# Design review: a nanobody against the methyltransferase RsmD

The target is 16S rRNA (guanine(966)-N(2))-methyltransferase RsmD from unclassified Elusimicrobiota, and the binder is a 123-residue nanobody.

Target sequence: MKGSSIIGGELRRQRMGTVPKGLNTRPILARIKKSLFDILKARIEGSRFLDLFAGSGSVGLEALSRGSAKVVFVDSNSYCARWIETSLSKIAQHNSAVFKLGETKVMRHDIRGGLGWLHEEFDLIFSGAPYKDEKGHPLAFVQFLLETIQKHSLLAKDGWFIAQHSVRETFKAPEGWDFFRQERYGDTYLSFFRHVQ

Starting nanobody: QVQLQESGGGLVQAGGSLRVSCAASGRLSRNWPVAWFRQAPGKEREFLAAMITERVIKYGDSVRGRFTISRDYAKNSVDLQLDGLRPEDTAVYYCAASDVYPPFEDPEGYDYWGQGTQVTVSS

Numbering is sequential along each chain and follows no antibody scheme. All structures and binding outcomes here are computational estimates, and none has been measured.

## The site

The site combines target strand residues, including Asp178 through Gln182, with a loop running from Val167 to Pro174. The nanobody's CDR2 lies against the strand around target Phe179. Its CDR3 meets the loop and also reaches target Arg184 and Tyr189. Each mutant is built on, and compared with, the best design so far, called the parent sequence.

## Around target Phe171 and Phe179

Y101L, in CDR3, comes out behind in the prediction. Binder Tyr101 makes a backbone-to-backbone hydrogen bond with target Phe171 and rests against both Phe171 and Phe179. The leucine mutant has no reliable pose, so its contacts are unknown. Leucine is hydrophobic but lacks a flat ring, which may be what fits against these phenylalanines. Tyr101 stays.

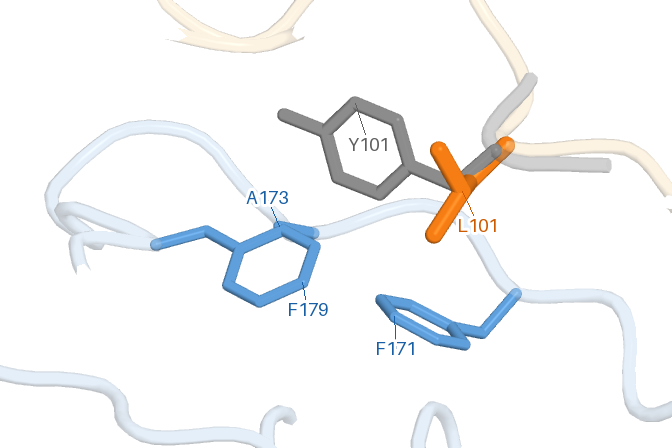
Y101L beside target Phe171, Ala173 and Phe179, with the old side chain gray, the new one orange and target residues blue. The close-ups each come from a single predicted structure, whose polar contacts are dashed; the text goes by what most predictions agree on, which may be fewer bonds.

T53Y, in CDR2, also falls behind in the prediction and is dropped. Binder Thr53 lies against target Phe179 and hydrogen bonds to its backbone, whereas the mutant cannot be placed with confidence. A short side chain so near the target's main chain probably leaves little room for tyrosine, whose hydroxyl sits much farther out.

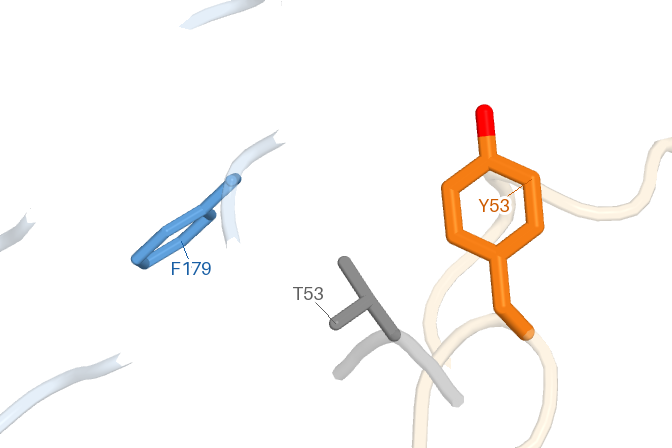
T53Y laid onto the parent's pose, beside target Phe179.

## CDR2 along the strand

The replacement K58T puts the design behind in the prediction, so Lys58 remains. This binder lysine runs along target Gln182 and hydrogen bonds to its backbone. No trustworthy pose emerges with threonine, which is plausibly too short to span the same distance.

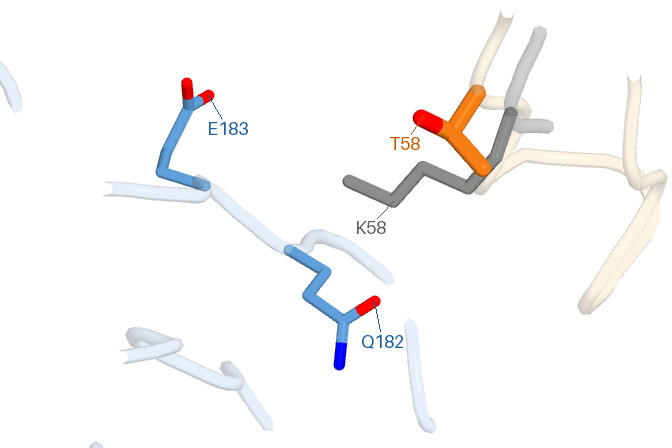
K58T with target Gln182 and Glu183.

With V56Y, the mutant trails the parent sequence in the prediction and is set aside. Binder Val56 nestles against target Phe179, Phe180 and Arg181. The mutant's placement is uncertain, but a large, rigid ring may not fit where a compact aliphatic group does.

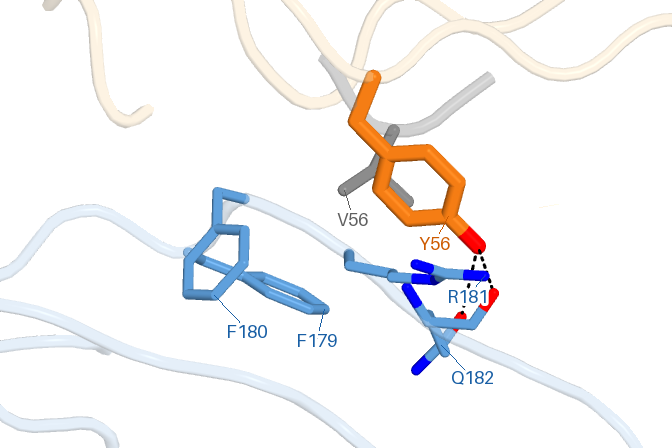
V56Y with target Phe179, Phe180, Arg181 and Gln182.

V56I comes out ahead in the prediction and becomes the parent sequence. Binder Ile56 touches the same target residues as valine, while binder Ile52 loses its packing against target Phe179 and binder Val100 loses its own against target Thr170. The contacts alone therefore do not explain the gain. Taken with the tyrosine result, it suggests that this position welcomes a little more bulk if the branched aliphatic shape is kept.

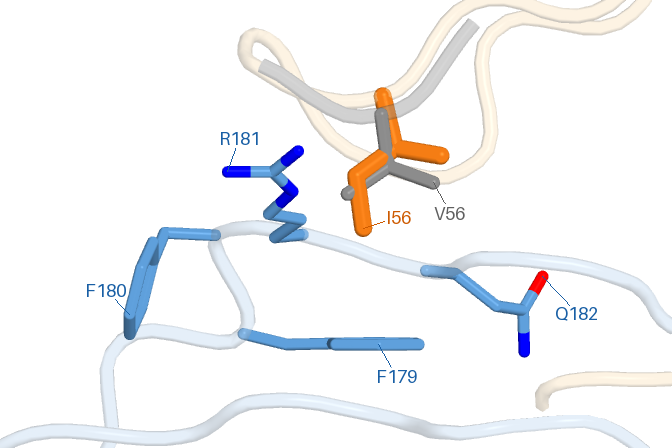
V56I with target Phe179, Phe180, Arg181 and Gln182.

## Charged and polar contacts

D99E, in CDR3, finishes about level in the prediction and is not carried forward. In the parent sequence, binder Asp99 forms a salt bridge with target Lys172. Glutamate keeps the charge but is longer, and it only grazes the lysine. Binder Val100 regains its contact with target Thr170, which may offset the lost bridge.

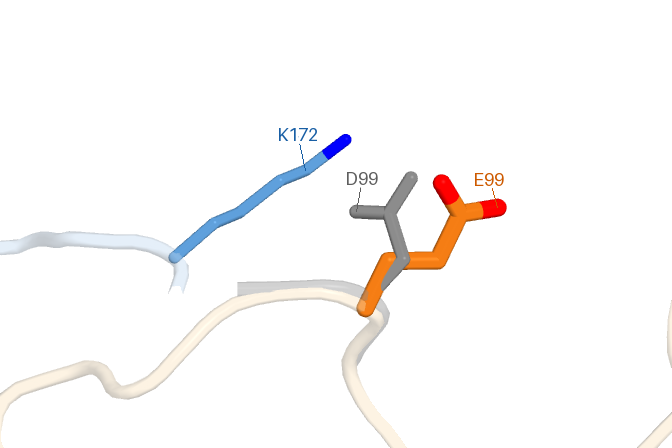
D99E with target Lys172.

R55Y, in CDR2, likewise leaves the prediction about even, and Arg55 is retained. The binder arginine forms a salt bridge with target Asp178 and leans on Phe180, but it also sits near the positive charge of target Arg194. Tyrosine lies against Asp178 and Phe180 without carrying a charge. Giving up an attraction and a repulsion together may roughly cancel out.

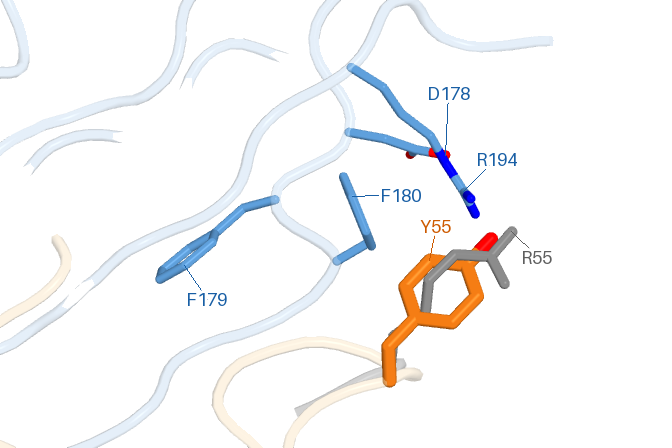
R55Y with target Asp178, Phe179, Phe180 and Arg194.

T53Y, now made on the parent sequence carrying Ile56, comes out far behind in the prediction. It again removes the threonine that hydrogen bonds to the backbone of target Phe179, and again no dependable pose results. A setback in both backgrounds supports the inference that this spot suits a small polar side chain. Thr53 stays.

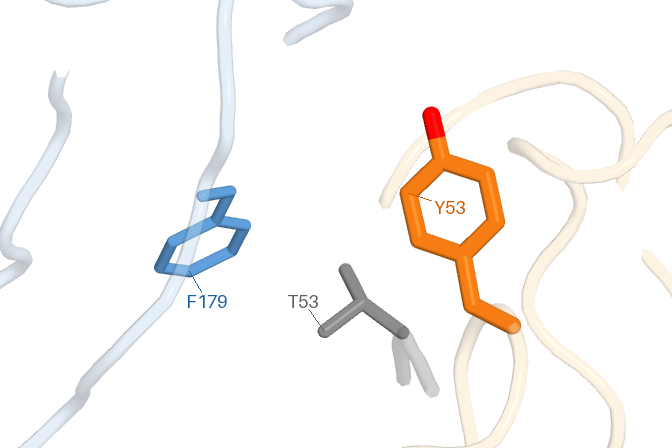
T53Y laid onto the pose of the Ile56 parent, beside target Phe179.

E105V, in CDR3, lands behind in the prediction and is discarded. Binder Glu105 makes a salt bridge with target Arg184, which a short, uncharged valine cannot form. That loss is a plausible cause, though the mutant's pose is too uncertain to confirm it.

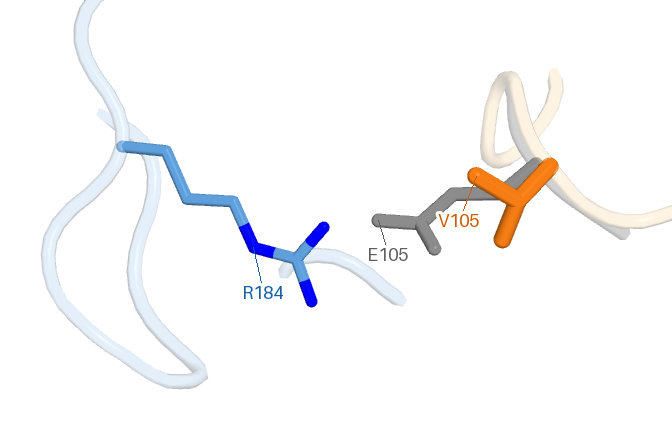
E105V with target Arg184.

## The CDR3 prolines and CDR2 position 52

P102Y comes out behind in the prediction, leaving the parent sequence unchanged. Binder Pro102 only brushes target Thr170, and the mutant has no reliable placement. So light a contact explains little. Proline restricts the backbone, so its value may lie in shaping CDR3 next to binder Tyr101.

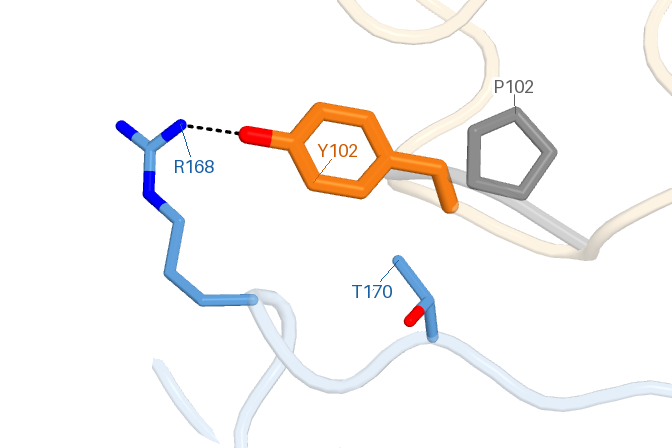
P102Y with target Arg168 and Thr170.

I52Y moves the design ahead in the prediction and joins V56I in the parent sequence. Binder Ile52 makes only glancing contact with target Phe179, and tyrosine is similarly light on Phe179 and Gln182. The larger changes occur elsewhere. Binder Lys58 gains a hydrogen bond to target Gln182, and binder Val100 settles against target Thr170.

Meanwhile, binder Phe104 loses its packing with target Tyr189, and binder Glu105 loses its bridge to target Arg184. The benefit may come from a shift in how the nanobody sits. The bridge appears dispensable in this pose, so the E105V setback may also reflect valine's effect on the loop.

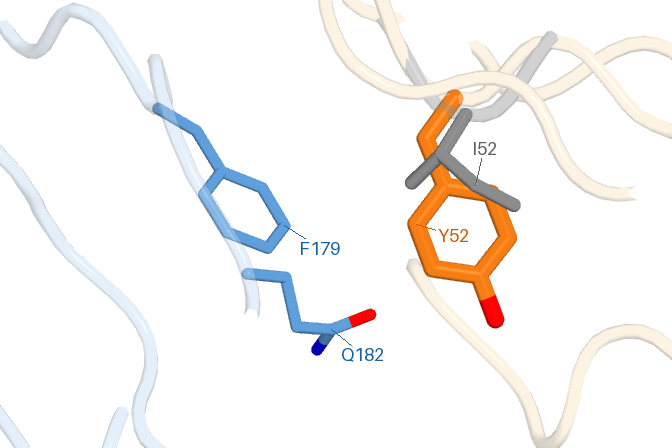
I52Y with target Phe179 and Gln182.

The P103L mutant drops far behind in the prediction and is not kept. Binder Pro103 rests against target Arg168, while the leucine version cannot be confidently positioned. Leucine could supply a nonpolar surface too, so the size of the loss suggests that proline's compact ring or its hold on the backbone is what matters.

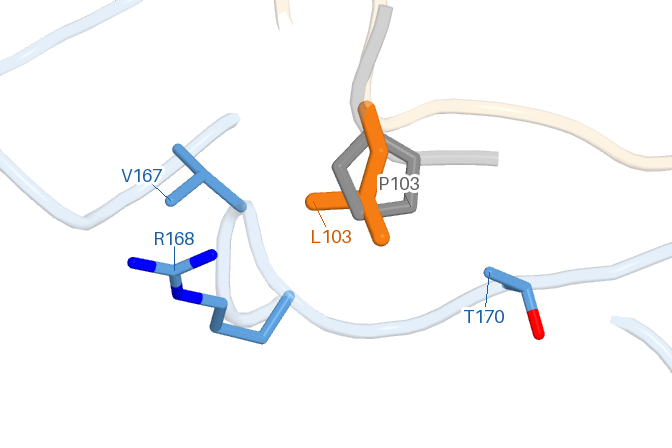
P103L with target Val167, Arg168 and Thr170.

## The CDR3 aromatics and their neighbors

Y101F comes out ahead in the prediction and is added to the parent sequence. Binder Phe101 preserves the backbone hydrogen bond to target Phe171 and the packing with Phe171 and Phe179, and it also contacts target Ala173. In CDR1, binder Asn31 now lies against Ala173 and hydrogen bonds to the backbones of target Ala173 and Pro174.

Removing the hydroxyl may let the ring and CDR1 sit closer to the target loop. Together with Y101L, this suggests that the aromatic ring is the useful part of the original tyrosine.

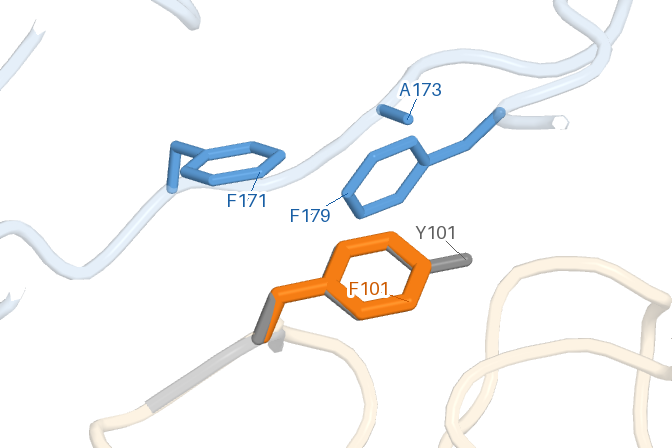
Y101F with target Phe171, Ala173 and Phe179.

F104Y roughly ties with the parent sequence in the prediction, and Phe104 stays. In this background, either binder ring only skims target Arg184 and Tyr189. The added hydroxyl seems to find neither a partner nor an obstacle.

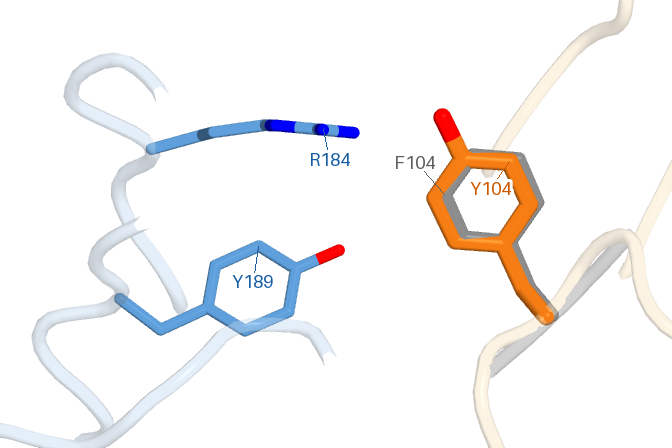
F104Y with target Arg184 and Tyr189.

D99E, repeated with Tyr52 and Phe101 in place, again comes out about level in the prediction. Binder Asp99's salt bridge to target Lys172 gives way to a faint contact, this time with no gain elsewhere. That weakens the idea that Val100 compensates and suggests that the bridge contributes little, at least while an acidic residue remains nearby. Asp99 is kept.

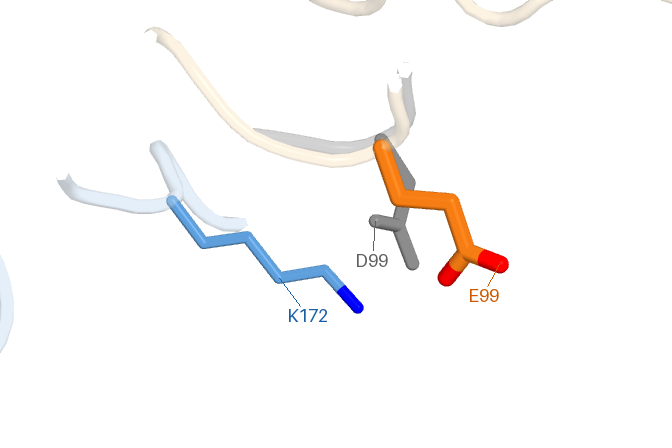
D99E in the Phe101 background, with target Lys172.

P102E ends up far behind in the prediction and is rejected. Binder Pro102 still has only marginal contact with target Thr170, and glutamate yields no credible pose. Since both an aromatic and an acidic replacement lose ground here, the simplest inference is that CDR3 depends on proline's backbone geometry.

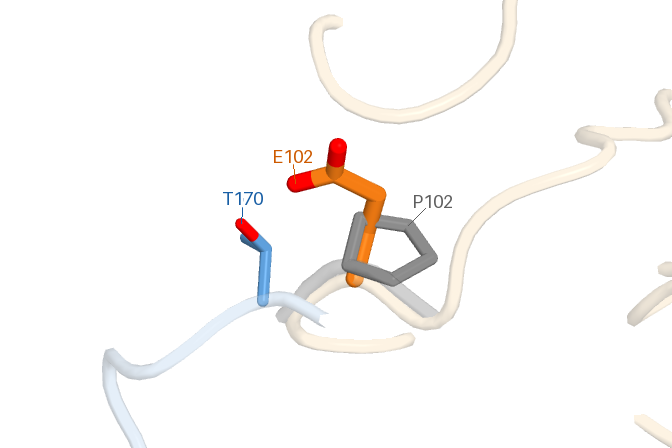
P102E with target Thr170.

## The interface as a whole

The best design carries I52Y, V56I and Y101F. It comes out far ahead of the starting nanobody in the prediction, and its interface is modelled with confidence.

Final nanobody: QVQLQESGGGLVQAGGSLRVSCAASGRLSRNWPVAWFRQAPGKEREFLAAMYTERIIKYGDSVRGRFTISRDYAKNSVDLQLDGLRPEDTAVYYCAASDVFPPFEDPEGYDYWGQGTQVTVSS

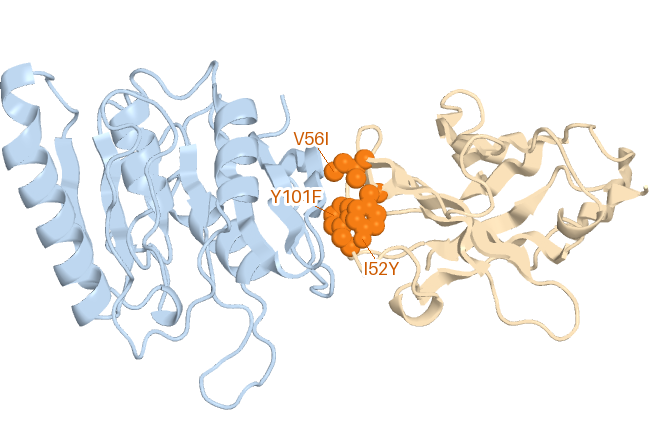
The whole final complex, with the target pale blue, the binder pale orange and the side chains changed by I52Y, V56I and Y101F as orange spheres.

The predictions favor a hydrophobic center around target Phe179 and Phe171, supported by hydrogen bonds to the target's backbone. In the final model, binder Tyr52, Thr53, Ile56 and Phe101 all pack against Phe179. Among the residues tried, position 101 prefers an aromatic ring without a hydroxyl, 56 the branched isoleucine, 53 the small, hydrogen-bonding threonine, and 52 tyrosine.

Around that center, the predictions favor keeping the long Lys58 for target Gln182 and the prolines at binder positions 102 and 103. Binder Asn31 bonds to the backbones of target Ala173, Pro174 and Trp177, and binder Val100 lies along target Thr170 through Lys172, although no replacement tests either position. Binder positions 55, 99 and 104 tolerate the replacements tried without a clear gain.

The predictions argue most strongly against replacing either proline or putting tyrosine at 53. They also disfavor tyrosine at 56, leucine at 101, threonine at 58 and valine at 105.